Q: The target is ribosomal silencing factor RsfS from Legionellales: MSEQQLFLKQLLKSLDDIQAIDVVVIDVKNQTSVTDYMIICSGRSSRHVKAIAELVIEQMKAAGLPSLSQNGLESGEWALIDFGDFVLHVMQPDSRAFYNLEGLWQTTPPSK

The starting minibinder is: PPAESLLYMARRIIRALRRAYAGGEKSATRLRLTIRMALWAIRAYEADPGYYSDRLREAVAELRRLRDR

The two are predicted to dock like this:
């Protein structure tokens, strides 16, 4: 298992430990150079969103991968944490639905 | 307001588009997806432009220029 996959496993474990909601992992390595993985999840409230982001930042740093940037933690509507190879989005459900980050990775439907 | 996170995404998309155009992106699918990300950020801004900072407005203007190449 690669070092990248070990970090991804730790990130997902941290999300599970703090009960992040509706976790989606999107492998974008072959689709864009923005990052390798986009991880999207929800928190029930601004407080839960902030707590999820803070735990993941803390546990990933302890595992050897400190964050490069932390965004949106104070408002707690949409926290974005850049780990380089991973970008974590922790969003309240209404914000997640509005921005529809997951829809970005939909392929064009097949021709009929 | 989630302006901080949208601005960060917009800046990451700008860097990705600049690298693709400077390096002659070989994958049409990867370029199209990155352009789709740019369109997404533009649409998010346009939904409520008075809500977002001047820095986001500037980033969106750059995304529009890069999208149109």

All structures and binding effects here are predicted, not measured.

What is the net effect of swapping the binder's A to L at position 16 and R to M at position 30?

A: A large predicted loss in binding. Binder A16 only grazes target S33 and V34, while R30 rests against target N30 and Q31. The variant cannot be placed reliably, so crowding by leucine is only a guess.

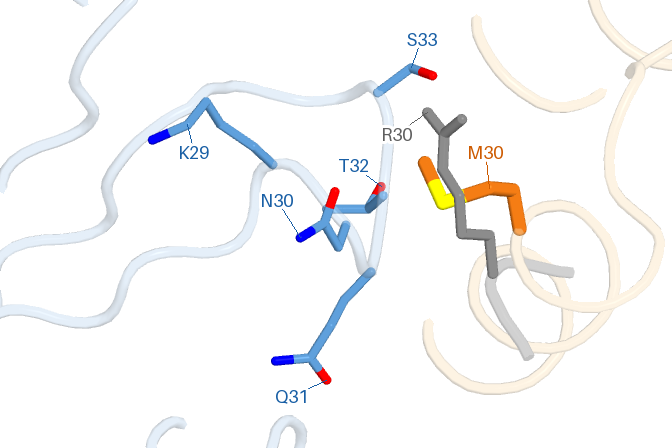
R to M at position 30 near target K29 to S33, with the old side chain gray, the new orange and target residues blue. Dashes in these pictures mark polar contacts in a single prediction; the text follows the consensus of the predictions, so the two can differ.

Q: How would S to V at position 5 and L to V at position 6 change the interaction?

A: They are predicted to weaken it. Valine lacks the hydroxyl of binder S5, and the hydrogen bond to target W78's backbone disappears. The shorter V6 hardly reaches that tryptophan. Either loss could matter.

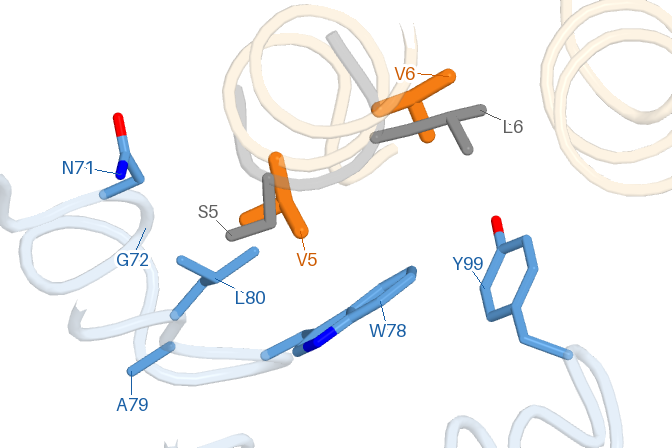
S to V at position 5 and L to V at position 6, near target W78.

Q: With M to S at position 9 and R to E at position 36, would the binder lose grip?

A: Yes, its predicted grip loosens sharply. Binder M9 lies against target W78, L80 and H89, and R36 meets target L104 and Q106. No dependable pose emerges; serine may be too small and polar for the first patch.

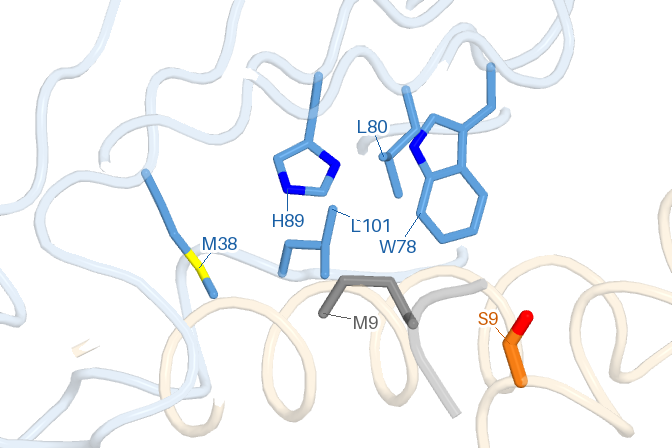
M to S at position 9, overlaid on the earlier pose near target W78, L80 and H89.

Q: What is the net effect of L to M at position 33 and A to H at position 44?

A: A predicted gain, making this the working design. Binder M33 keeps leucine's contacts with target Q31 and W105. H44 retains contact with target Y99, hydrogen-bonds to its backbone and reaches F98. That suggests histidine helps, though neither swap is isolated.

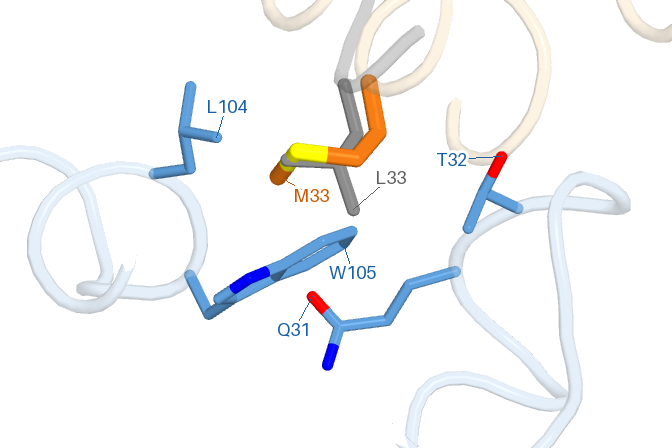
L to M at position 33, near target Q31 and W105.

Q: How would R to K at position 12 and R to V at position 30 alter binding?

A: It is expected to weaken greatly. Binder R12 forms a salt bridge with target D82 and bonds to V34's backbone; R30 lines the target's K29 to T32 loop. Lysine preserves the charge at 12, yet the pair leaves no trustworthy pose.

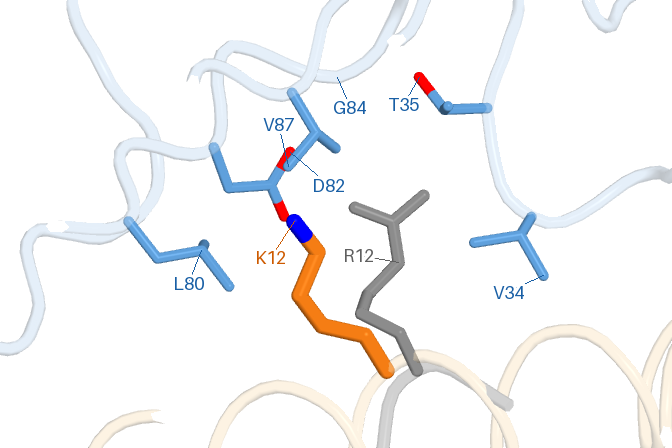
R to K at position 12, overlaid on the earlier pose near target V34 and D82.

Q: Would E to N at position 4 and S to I at position 5 cost grip?

A: Yes, a great deal in the model. Binder N4 loses glutamate's contacts with target N71 and G72, perhaps through shorter reach. I5 touches target W78, but its side chain cannot hydrogen-bond.

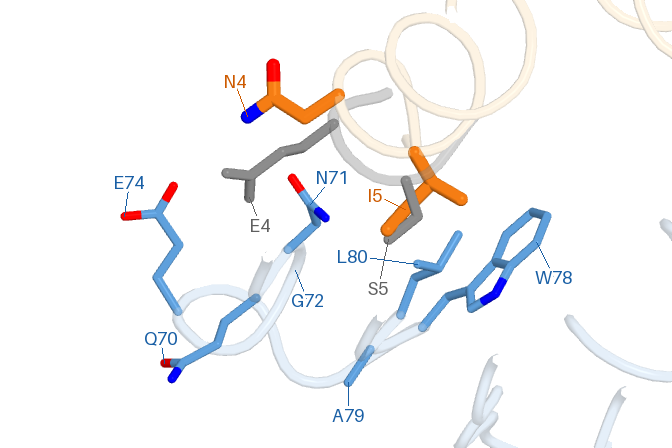
E to N at position 4 and S to I at position 5, near target G72 and W78.

Q: What does A to M at position 20 do overall?

A: It brings a predicted gain and joins the working design. Alanine has no stable target contact, whereas methionine reaches target S33. Binder R12 and R30 also gain contacts, so the longer side chain may help settle this region.

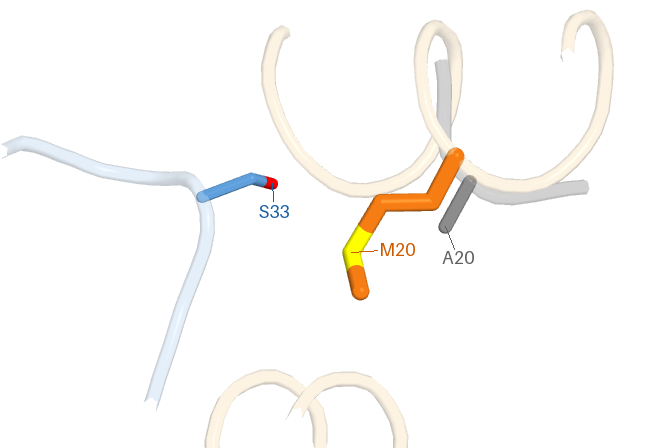
A to M at position 20, beside target S33.

Q: How would L to Y at position 6 and H to M at position 44 change the interaction?

A: They would weaken it greatly, by prediction. Binder Y6 still meets target W78, and M44 still meets target F98 and Y99, but the bond to Y99's backbone goes. That loss or the bulk at 6 could be responsible.

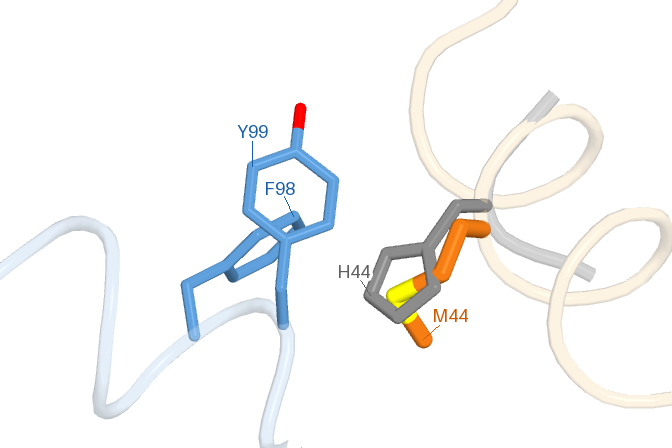
H to M at position 44, near target F98 and Y99.

Q: Would R to H at position 12 loosen the grip?

A: Yes, the computed grip is far looser. A hydrogen bond replaces the salt bridge to target D82, and the backbone bonds to target V34 and G84 vanish. This lone swap suggests arginine's reach and charge matter.

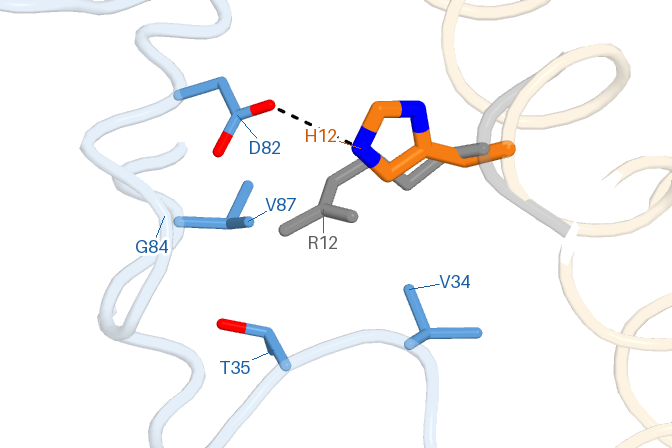
R to H at position 12, near target V34, D82 and G84.

Q: What is the net effect of M to N at position 20 and H to F at position 44?

A: Little predicted change, so the working design stays. Binder N20 trades packing for a hydrogen bond with target S33. F44 contacts target F98 and Y99 without the backbone bond. Both may be tolerated, or their effects may cancel.

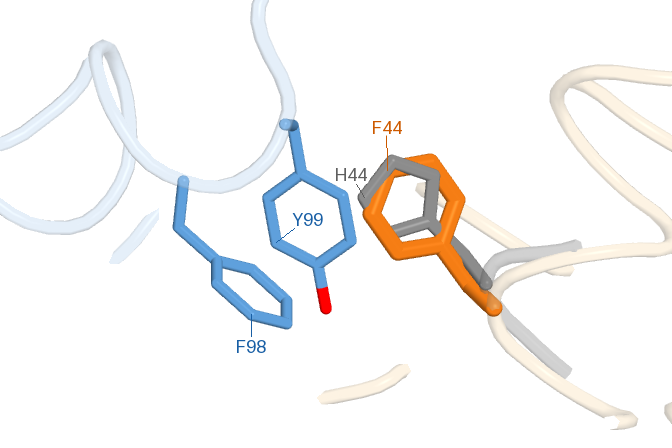
H to F at position 44, near target F98 and Y99.

Q: How would L to W at position 6 affect binding?

A: It is predicted to weaken it. Binder W6 still touches target W78, but binder M9 no longer does, and Y52 loses its bond to target Y99. The bulky ring may shift the fit.

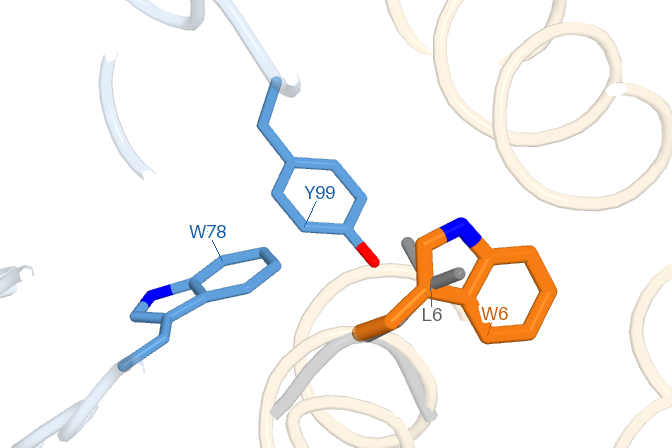
L to W at position 6, near target W78 and Y99.

Q: With S to I at position 5 and A to F at position 16, would the binder lose grip?

A: Yes, severely in the prediction, with no reliable placement. Isoleucine cannot supply serine's bond to target W78, and phenylalanine may not fit where alanine nestles against target V34.

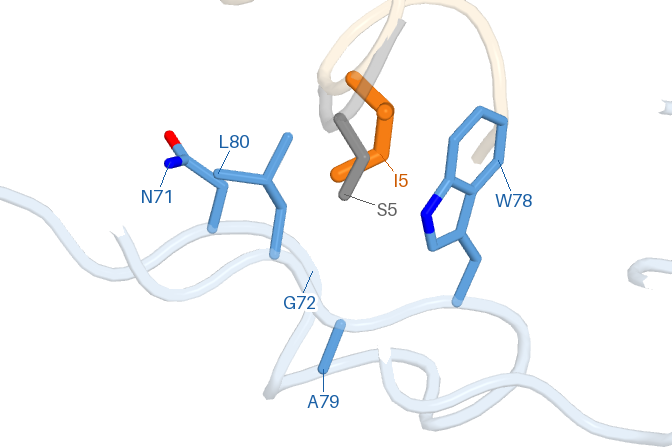
S to I at position 5, near target N71, W78 and L80.

Q: What comes of W to F at position 40 and Y to F at position 52?

A: A net loss in modelled binding. Both binder residues hydrogen-bond to target Y99, which phenylalanine's ring cannot reproduce. F40 also misses target W78, so aromatic character alone seems insufficient.

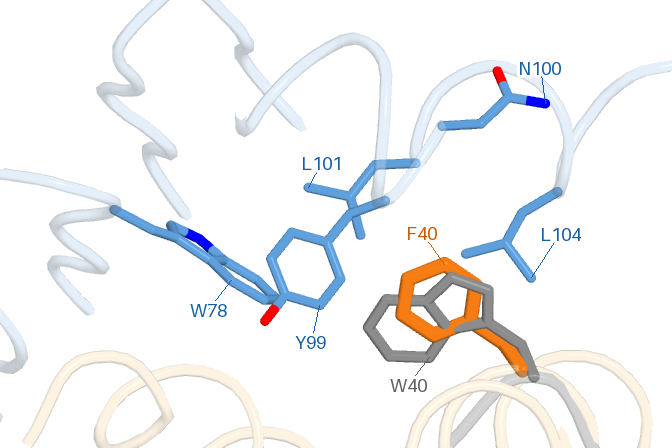
W to F at position 40, near target W78, Y99, L101 and L104.

Q: How would R to K at position 30 and M to N at position 37 change the interaction?

A: They are expected to weaken it greatly, leaving the pose uncertain. Binder R30 runs along target K29 to S33, and M37 sits against target T32, V34 and W105. Polar asparagine may suit that largely hydrophobic patch poorly, though lysine could contribute.

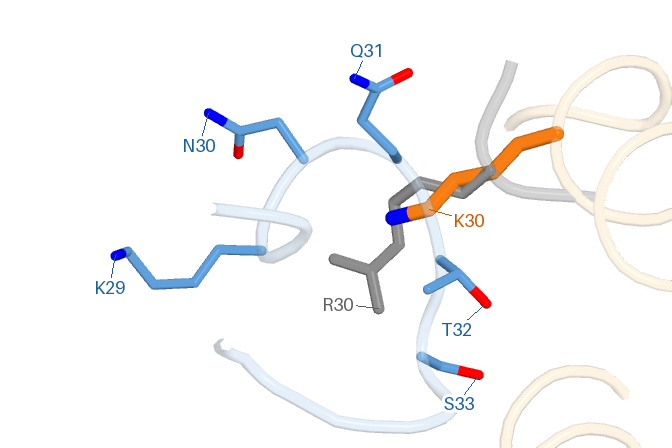
R to K at position 30, overlaid on the earlier pose near target K29 to S33.

Q: Would R to N at position 12 and R to S at position 36 cost grip?

A: Yes, predicted grip falls steeply, and no convincing pose remains. These short, neutral replacements probably cannot reproduce binder R12's salt bridge with target D82 or R36's contacts with target G103 and L104.

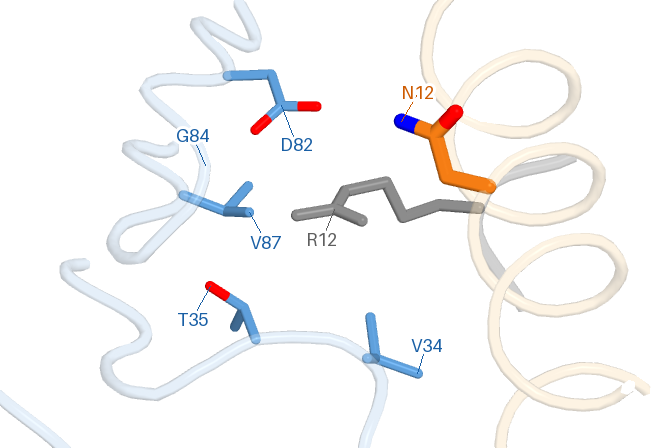
R to N at position 12, overlaid on the earlier pose near target V34 and D82.

Q: What is the net effect of P to S at position 1 and L to M at position 56?

A: A predicted gain, and both enter the working design. Where proline only brushes the target, binder S1's backbone hydrogen-bonds to target S75. Position 56 has no stable target contact either way, so contacts cannot explain any part it plays.

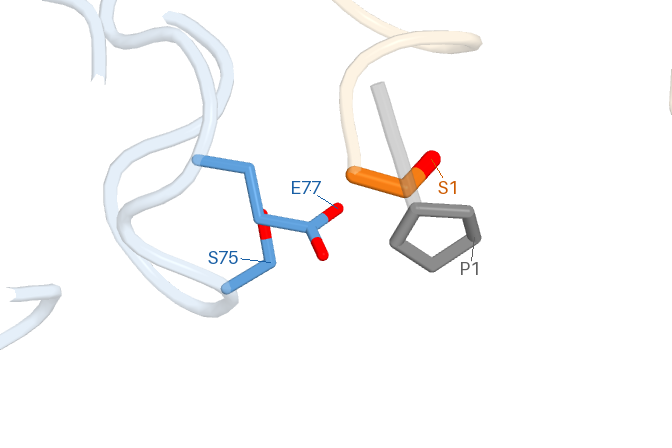
P to S at position 1, near target S75 and E77.

Q: How would S to L at position 5 and R to K at position 19 alter binding?

A: They weaken it in the model. Binder L5 packs more widely but lacks the bond to target W78, and K19 loses arginine's bond to target S33. Extra packing apparently fails to compensate.

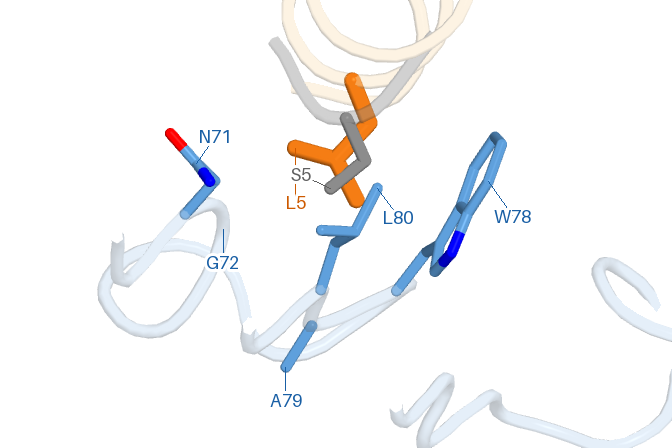
S to L at position 5, near target N71, W78, A79 and L80.

Q: Would Y to I at position 8 and R to M at position 30 loosen the grip?

A: Yes, the expected loss is large. Binder I8 gives up tyrosine's hydrogen bond to target D82, and M30 loses arginine's backbone bonds to target K29 and T32. Both retain some packing, which suggests the polar groups matter.

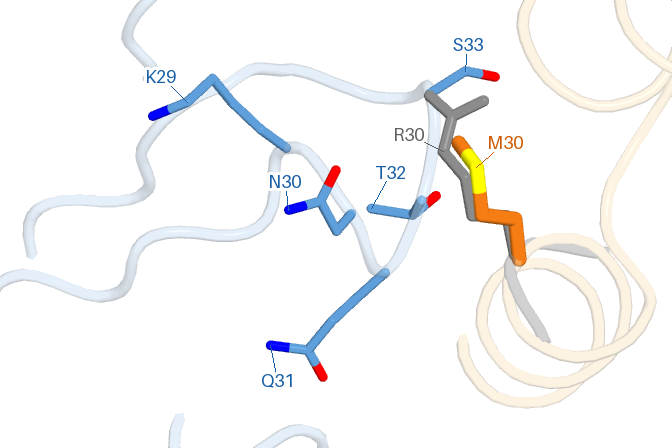
R to M at position 30, near target K29 to S33.

Q: What is the net effect of E to R at position 4 and H to E at position 44?

A: A large predicted loss. Binder E4 sits near the like-charged target E74, yet arginine finds no lasting partner and loses target N71 and G72. Binder E44 gives up target F98 and the bond to Y99, perhaps because an acid suits this aromatic patch poorly.

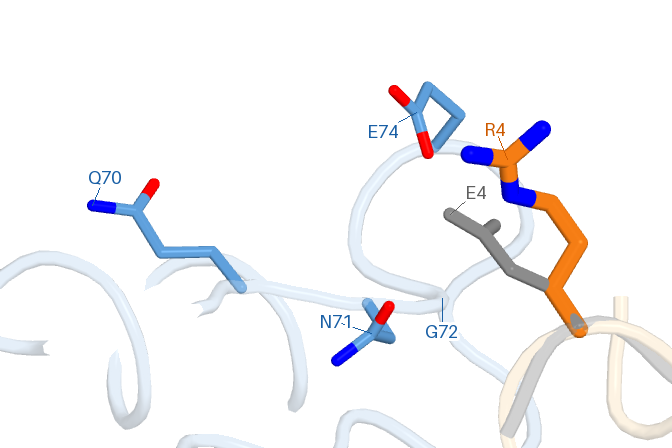
E to R at position 4, near target N71, G72 and E74.

Q: Which design ranks best, and what does this target want?

A: The best carries S1, M20, M33, H44 and M56, and is predicted to bind far better than the start: SPAESLLYMARRIIRALRRMYAGGEKSATRLRMTIRMALWAIRHYEADPGYYSDRMREAVAELRRLRDR

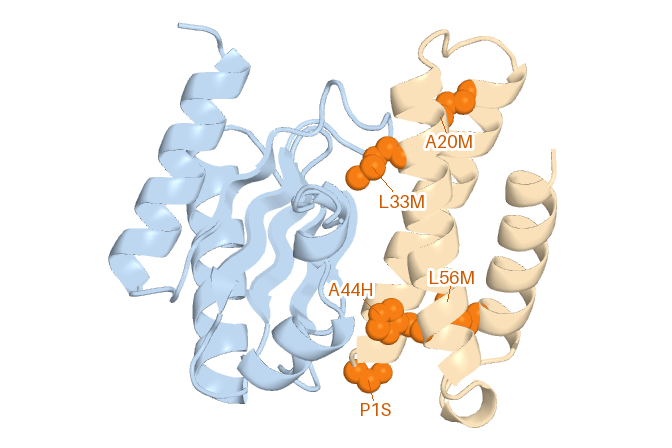
The final complex, with the target pale blue, the binder pale orange and side chains differing from the start as orange spheres.

A: On the binder's first helix, the predictions favor R12 and Y8 facing target D82, E4 and a small, polar S5 bonding to target backbone, and hydrophobic L6 and M9 against target W78. They also favor a small residue at 16 and methionine's reach at 20.

On the second helix, they favor R30 along the target's K29 to S33 loop, methionines at 33 and 37 against target W105, and W40 and H44 combining packing with hydrogen bonds to target Y99, which binder Y52 also engages.

They disfavor replacing binder R12 or R30, hydrophobic swaps at 5, large rings at 6, bulk at 16, and small polar residues at 9 or 37. Single swaps support this only at 6, 12 and 20; the rest is inferred from pairs.